Side-chain swaps in a minibinder for a Psychrobacter enzyme

The target was a 4'-phosphopantetheinyl transferase family protein from Psychrobacter.

Target sequence: MKLTDRYVQTMQNLKLSRIQYTQLDATTWCATADVSSMAQPTHAHHLSPFLTPRVPATPHSSNANKYNPLIDLSNIAWQYVAEQQPVSAHKDAQNKRQQQRVGVRLLLQQLLLTLDIDDTLDESQFPYQLSEHRYYVCFSHSGDRSHSKVAVAISYRRAVGIDIETHDVEWHVAQRFYHSDEISKLNLLPAANRPLASKLLWQVKESFIKVHQYTLAQGLGMNYAPVISDLDIESNSAAIGFSEHPESGYQIVFSPTQQVIIVF

Starting binder sequence: MKIKVNFKNMNKEKAEEVLQEVDKRLSEIKSEDDVYMLEDILAELKAKKVLSEAQEITLKSLKEFLIRYLKHLDGD

Structure prediction before any mutation:
């Protein structure tokens, strides 16, 4: 798999900002950040319509193999990372998603550095884990054309899920895809609260999908109705015990300022 | 994923068949190319301007699901 090639090609033009770290328990952390391009669009579209991705034999770093696997990938020199072409709307979406995929990996690097964890990501299997230690890793990203948010969670020896979402789930979307018991519970909420509650429920489902490797359709159809009454949309942070379902033993944490749900 | 849709002489009955086929295929998505194919089908269907009000709501729901599906595909 050539994920390393696309990953390295993108990184030199990305910058993380507003990085926020949160410790959830003794062995579980998450981080969130904004992603932006360091280089503004120029006439580079005219200069490299045939941009060839560079593939380094090893990532450029000052001392990668000698000091630890916490390689500062932001120092890798690339002439041109992926460029936006006006060929199709799907190309723009692919470029944006590639930036977000690189962004979550850069954020993991920063989190590991901050925690003094000497390890690297193993992308060979899902759920993701660090190569040398028994940390599970989960990524998420959200945003539109001009503004992307990225998130990562890690947990020692325990599966972890995270989902960041910047937009509400509209009622007609929830009605189409959620379990009927969930819809019944959501209908009991004030109508003004339903879009946010539907979003939070989507985030719970997505987080468990990533923990258990469900398909999106399977995970959305799972019944999390018991959680709905416990979603406190006015709280800045809440831990919710989830003891009534096959997901017992997991906690659900909601951080409204980071716009994330974490399950661990 | 392979899906064929005939957009010639589109009407509300044919549009319903297309919407149901897209909906069925949501469980078969395996790549972002599958998502883009379904999005393109929905966009062309909408451009025919034959949809009922209920069909417009269905189309909007499928589009919103597909946008979120792209996020889901990104290495999760």
């Amino acid at each position: 798999m050539k994920l390393t090639d696309r990953y390295v090609q993108t990184m030199q033009n990305l910058k993380l900002s507003r990085i926020q770290y949160t410790q959830l328990d003794a062995t579980t952390w998450c981080a969130t950040a904004d992603v932006s391009s360091m280089a503004q669009p120029t006439h580079a579209h005219h200069l490299s319509p045939f941009l060839t991705p560079r593939v380094p034999a090893t990532p450029h770093s000052s001392n990668a193999n000698k000091y630890n696997p916490l390689i500062d990938l932001s120092n890798i020199a690339w002439q041109y990372v992926a460029e936006q072409q006006p060929v199709s709307a799907h190309k723009d979406a692919q470029n944006k998603r590639q930036q977000q995929r690189v962004g979550v990996r850069l954020l993991l690097q920063q989190l590991l550095l901050t925690l003094d964890i000497d390890d690297t990501l193993d992308e060979s299997q899902f759920p993701y884990q660090l190569s040398e230690h028994r940390y599970y890793v989960c990524f998420s990203h959200s945003g539109d054309r001009s503004h992307s948010k990225v998130a990562v969670a890690i947990s020692y020896r325990r599966a972890v899920g995270i989902d960041i979402e910047t937009h509400d789930v509209e009622w007609h979307v929830a009605q189409r895809f959620y379990h009927s018991d969930e819809i019944s519970k959501l209908n009991l909420l004030p109508a003004a609260n339903r879009p946010l509650a539907s979003k939070l429920l989507w985030q719970v489902k997505e987080s468990f999908i990533k923990v258990h490797q469900y398909t999106l359709a399977q995970g959305l159809g799972m019944n999390y109705a018991p959680v709905i009454s416990d979603l406190d949309i006015e709280s800045n942070s809440a831990a919710i015990g989830f003891s009534e379902h096959p997901e017992s033993g997991y906690q659900i944490v909601f951080s409204p300022t980071q716009q994330v749900i974490i399950v661990f | 994923m392979k899906i064929k849709v005939n957009f010639k002489n589109m009407n509300k009955e044919k549009a319903e068949e297309v919407l149901q086929e897209v909906d069925k295929r949501l469980s078969e998505i395996k790549s972002e190319d599958d998502v883009y194919m379904l999005e393109d089908i929905l966009a062309e269907l909408k451009a025919k301007k034959v949809l009922s009000e209920a069909q417009e709501i269905t189309l909007k729901s499928l589009k919103e699901f597909l946008i979120r599906y792209l996020k889901h595909l990104d290495g999760d």

All structures and outcomes here were computed, not measured, and remain unverified predictions.

Trial 1. E39R, R68K and L70K together were predicted to weaken binding. On the binder's third helix, K68 kept arginine's salt bridge to target E165 and its contact with W202, but lost the hydrogen bond to the D168 backbone. L70 had rested against target R97, where lysine now put like charges close together. R39, on the second helix, made no lasting contact. Either lysine could explain the loss.

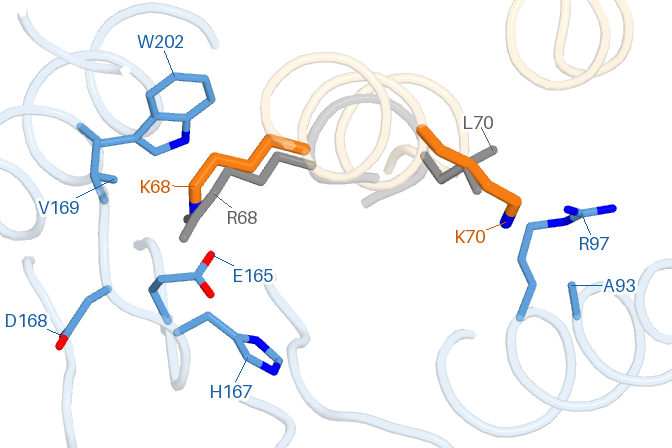
R68K and L70K near target R97, E165, D168 and W202, with old side chains gray, new ones orange and target residues blue. Here and below, any dashes link polar atoms that lie close in one sampled model; the text goes by what most predictions agree on, which may be fewer bonds.

Trial 2. With E32K, D40Y and T58Y, the binder was much less likely to bind, by the model. On its second helix, E32 had paired with target R97 and hydrogen-bonded to Q94, while D40 had hydrogen-bonded to target H90. Neither replacement held a contact, and the pose shifted. Y58, like threonine, only grazed target R176. Placing a positive charge where an acid had met R97 was a plausible cause.

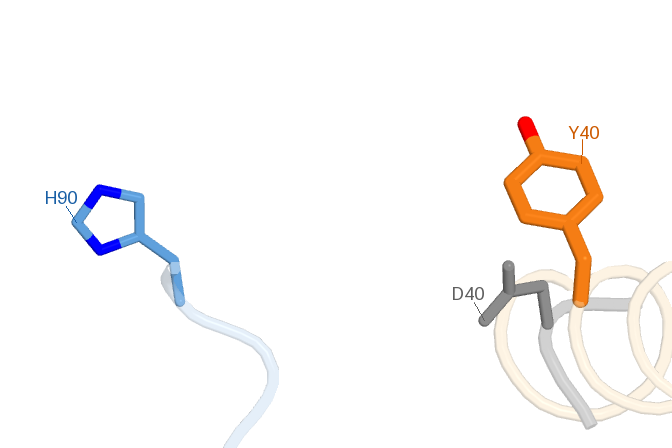
D40Y beside target H90.

Trial 3. K71E left predicted binding about the same. K71, on the third helix, had bridged to target D163 and E165, touched H141 and hydrogen-bonded to the I164 backbone. Glutamate gave all this up and sat near the like charge of E165, while binder R68 gained a hydrogen bond to the target's H167 backbone. The contacts did not explain why the reversal cost so little.

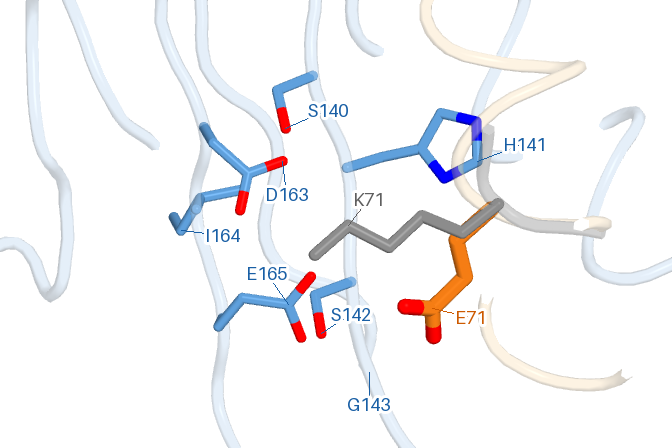
K71E near target H141, D163, I164 and E165.

Trial 4. F65L was predicted to diminish binding. From the third helix, F65 had lain against the target's hydrophobic F177, L216 and L220. Leucine kept F177 and reached W202 but lost L216 and L220, and binder L26 came away from F177. The smaller side chain probably could not span the patch as the ring had.

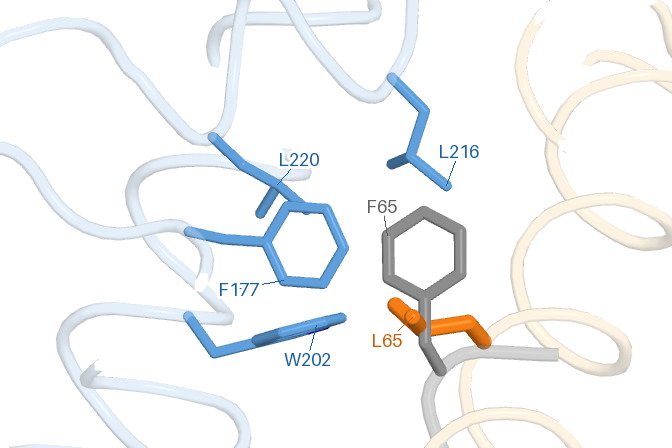
F65L among target F177, W202, L216 and L220.

Trial 5. E32D, G75D and D76Q gave what was expected to be a much stronger binder. D32 kept the salt bridge to target R97 but lost the hydrogen bond to Q94. At the end of the third helix, where glycine had offered little, D75 formed a salt bridge with target K210, despite the nearby acids D163 and E206. The terminal Q76, unlike the loosely placed aspartate, lay against target F126 and hydrogen-bonded through its backbone to Y128. Better anchoring of the binder's tail probably helped, though no swap was isolated. This became the best design so far, and all three swaps were carried forward.

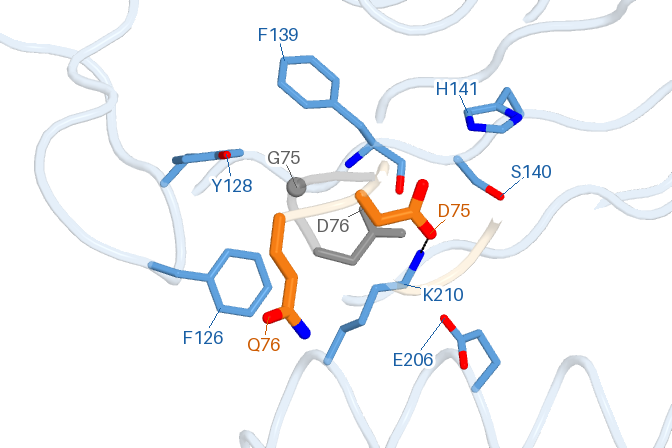
G75D and D76Q near target F126, Y128, E206 and K210.

Trial 6. The combination of D32P, L62Y and K71D was predicted to bind far worse. P32 lost the salt bridge to target R97, and D71 kept only its contact with target H141. Y62 gained contact with target R176 and F177, but neighboring binder S61 stopped hydrogen-bonding to target H172. Since an acid at 71 had been tolerated in trial 3, the proline or tyrosine may have mattered more.

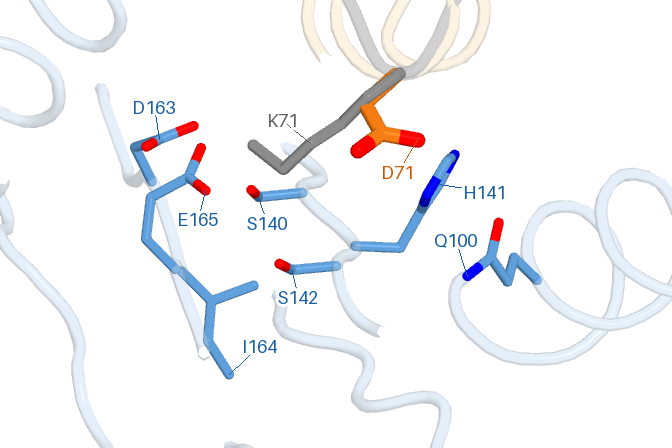
K71D near target H141, S142, D163 and E165.

Trial 7. D75L made the design less likely to bind, by the model. Leucine touched target F139, S140 and K210 but could not form aspartate's salt bridge with K210. Binder H72 also lost its hydrogen bond to target E206. Charge pairing seemed worth more here than added nonpolar contact.

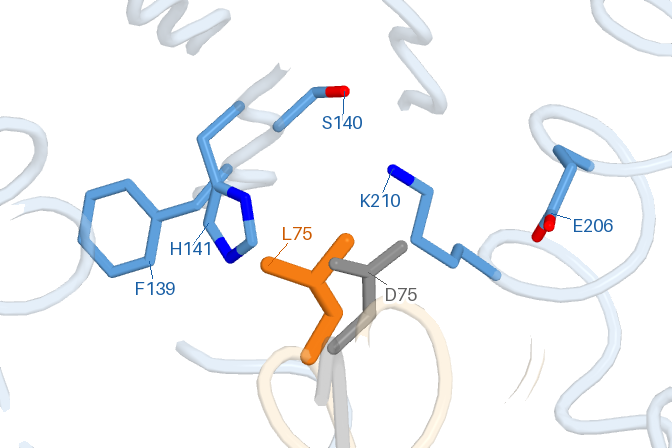
D75L near target F139, S140 and K210.

Trial 8. Y36S, E39Q and R68P were predicted to weaken binding greatly. Y36, on the second helix, had lain against target H90 and Q94 and hydrogen-bonded to R97, whereas neither S36 nor Q39 held a contact. P68 touched target H167 and W202 but lost the polar links to E165 and D168, and the pose shifted. Proline may also have strained the third helix.

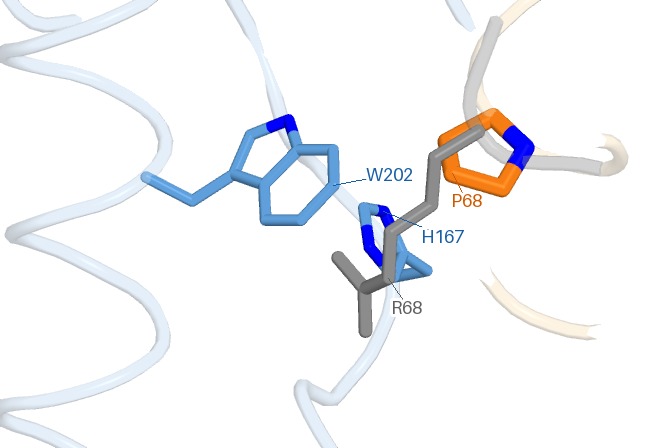
R68P near target H167 and W202, with the old binder laid onto the new pose.

Trial 9. F65I, K71L and Q76R produced what was expected to be a far weaker binder. I65 touched target F177, W202 and L220 but lost L216 and A217. L71 shed lysine's polar links and only brushed target H141, while R76 preserved glutamine's contacts. Poorer coverage of the hydrophobic patch probably contributed, as with F65L.

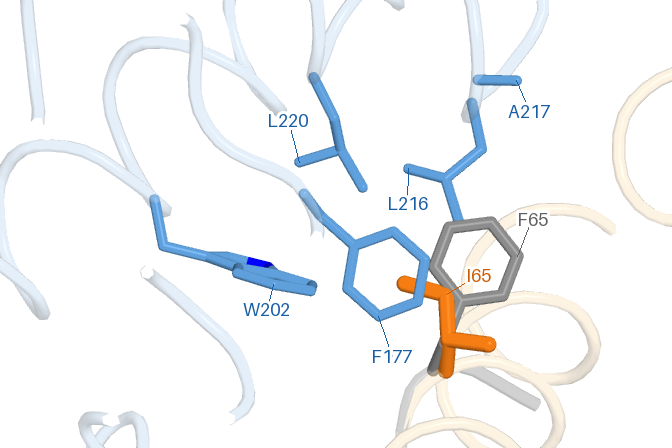
F65I among target F177, W202, L216, A217 and L220.

Trial 10. F65G alone was predicted to diminish binding sharply. Without a side chain, the position lost target L216, A217 and L220 and scarcely reached F177. The penalty exceeded leucine's earlier one, consistent with a need for hydrophobic bulk, although glycine may also have loosened the helix.

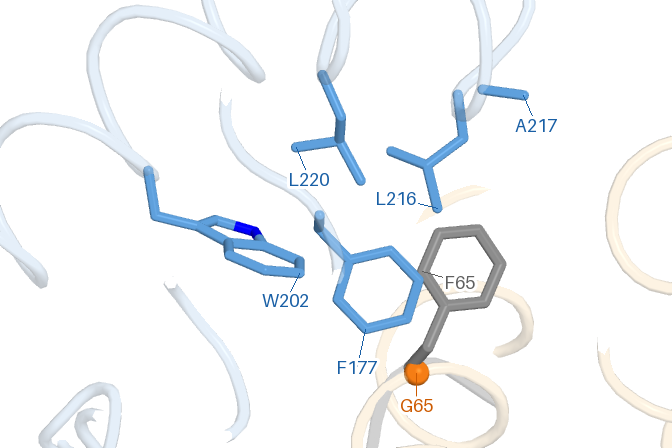
F65G facing target F177, L216, A217 and L220.

Trial 11. With Y36L, R68Y and L70W, the design was predicted to bind much worse. L36 lost tyrosine's hold on target H90, Q94 and R97. Y68 still met target W202 but no longer engaged E165 or D168, and W70 simply lay against target R97 as leucine had. The lost interactions at 36 and 68 were the likelier causes.

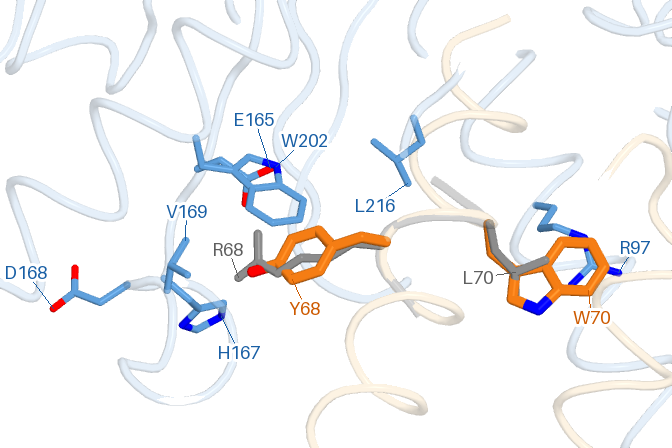
R68Y and L70W near target R97, E165, D168 and W202.

Trial 12. D32S, D40H and T58G were predicted to weaken binding. The uncharged S32 gave up the salt bridge to target R97, and G58 lost most of threonine's contact with target R176. H40 made no lasting contact, but D40 had been only marginally touching target H90 in the best design so far. The losses at 32 and 58 therefore seemed more relevant.

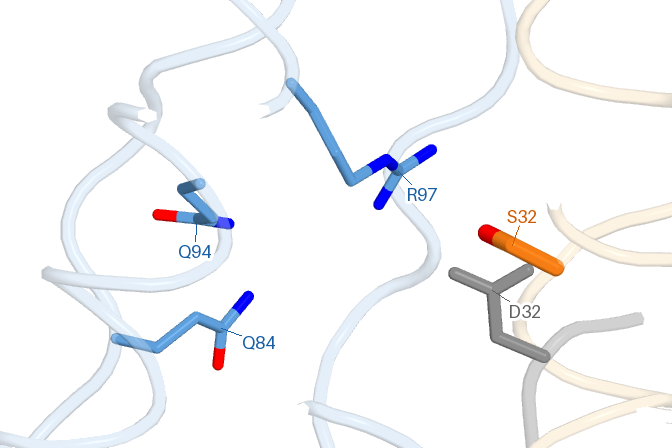
D32S near target Q94 and R97.

Trial 13. K60E, R68H and D74R left the binder far less likely to bind, by the model. D74, late in the third helix, had paired with target R97 and R101 and hydrogen-bonded to H141. Arginine lost those links and brought positive charge into a basic area, though it hydrogen-bonded to the target's A93 backbone. H68 retained only target W202, and E60 skimmed target H172 as lysine had. Broken charge pairs at 68 and 74 probably drove the decline.

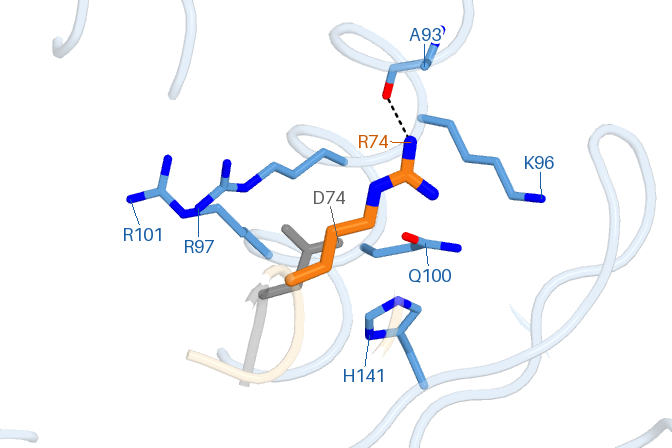
D74R near target A93, R97, R101 and H141.

Trial 14. S61E, F65I and R68F were predicted to reduce binding strength markedly. The small S61 had hydrogen-bonded to the side chain and backbone of target H172 and touched V173, whereas glutamate merely leaned on H172. I65 met target R176 and F177 but left L216, A217 and L220. F68 kept only target W202. Each swap removed interactions, so the cost could not be assigned to one.

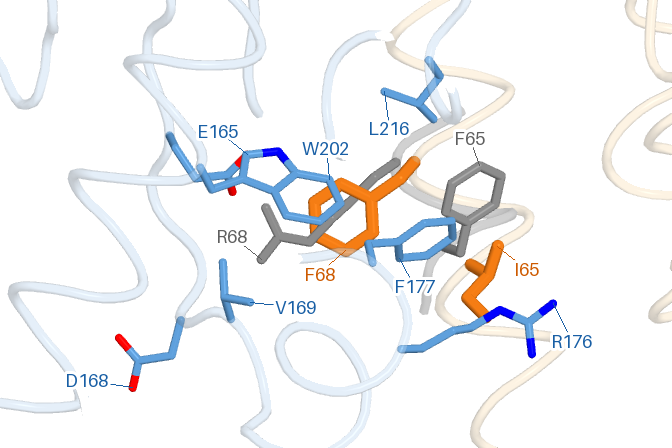
R68F and F65I near target E165, R176, F177, W202 and L216.

Trial 15. The design carrying S61R, H72E and Q76L was expected to be a much weaker binder. It could not be placed reliably on the target, so its new contacts were unknown. Arginine may have crowded the spot where S61 met target H172. Glutamate may have been repelled by target E206, to which binder H72 had hydrogen-bonded. Q76 had rested on target F126, but leucine's effect there could not be judged.

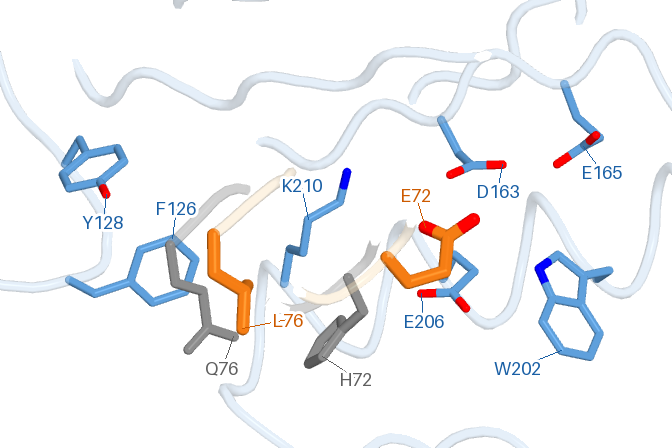
H72E and Q76L with target F126, Y128, E206 and K210.

Trial 16. Q76H was predicted to bind worse. Histidine stayed against target F126, but the backbone hydrogen bond to Y128 disappeared. Binder K71 and H72 also lost touch with target S142 and E206, respectively. The ring may have seated the tail less well.

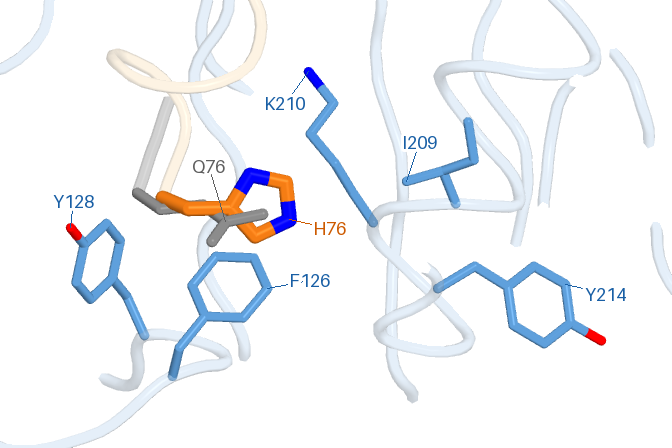
Q76H near target F126 and Y128.

Trial 17. Y69Q was predicted to boost binding. Glutamine, on the third helix, lay against target L216 just as tyrosine had. Nearby, binder H72 gained contact with target I209 and K210 and lay less closely against E206, while binder Y36 lost target Q94. The slimmer side chain may have let the helix settle, though its own contacts did not explain the gain. The swap was kept in the new best design so far.

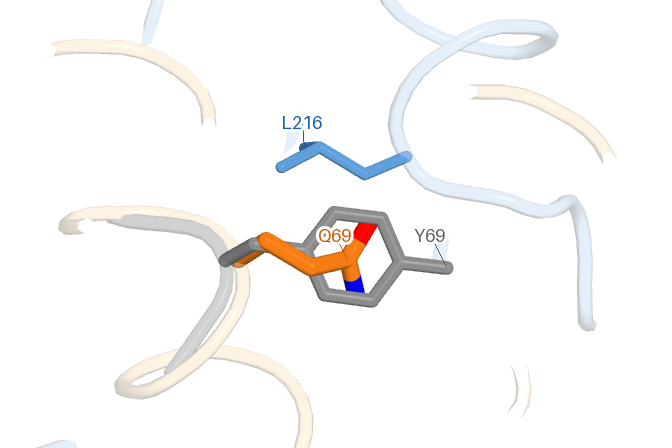
Y69Q beside target L216.

Trial 18. S61T, D75E and Q76L made little difference to predicted binding and were not kept. T61 still hydrogen-bonded to the side chain of target H172, but not its backbone. E75 retained the salt bridge to target K210 and added hydrogen bonds to S140 and the H141 backbone, though it lay near the acids D163 and E206. L76 preserved the contacts with target F126 and Y128. Binder T58 and L70 lost target R176 and R97, respectively, so gains and losses may have cancelled.

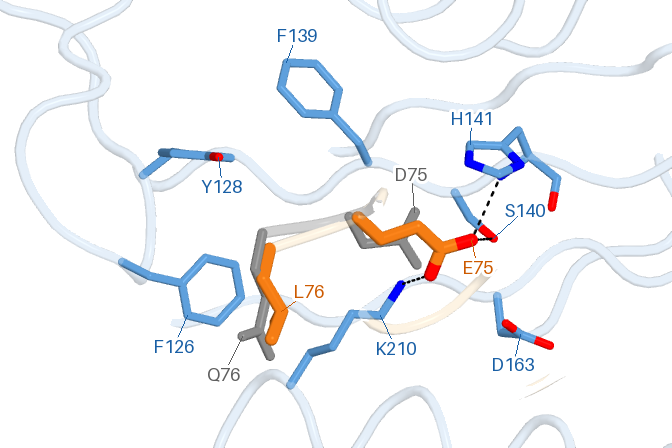
D75E and Q76L near target F126, Y128, S140, H141 and K210.

The best design overall came from trial 17. It carried E32D, Y69Q, G75D and D76Q, had a confidently modelled interface, and was predicted to bind far better than the start.

Final binder sequence: MKIKVNFKNMNKEKAEEVLQEVDKRLSEIKSDDDVYMLEDILAELKAKKVLSEAQEITLKSLKEFLIRQLKHLDDQ

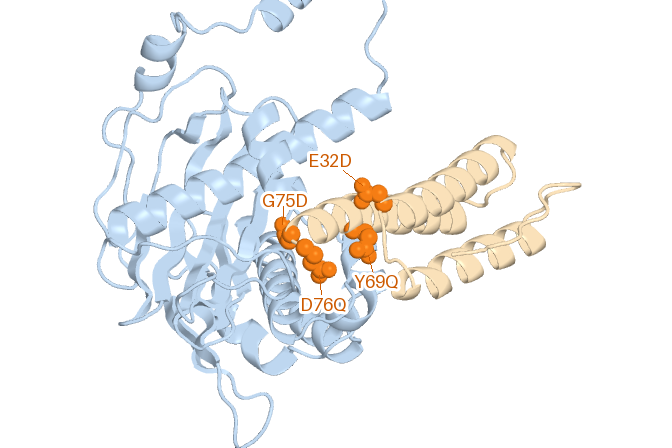
The whole final complex, with the target pale blue, the binder pale orange and the side chains that differ from the start as orange spheres.

Against this target, the predictions favored an interface carried mainly by the binder's third helix and tail. The clearest preferences came from single swaps: phenylalanine at 65 to cover target F177, L216, A217 and L220, an acid over leucine at 75 to pair with target K210, and glutamine over tyrosine at 69. At 76, glutamine did better than histidine, apparently by keeping the backbone bonded to target Y128, which leucine also allowed.

Grouped swaps suggested, less firmly, keeping acids at 32 and 74 for the target's basic R97 and R101, and arginine at 68 to reach target E165, D168 and W202 at once. They also pointed to a small hydroxyl side chain at 61 for target H172, tyrosine at 36 for target H90, and histidine at 72 for target E206. K71 looked well paired, yet tolerated charge reversal. The predictions argued against shrinking F65, placing positive charge near target R97, putting proline in the contact helices, and trading the charge pairs at 68 or 75 for nonpolar contact.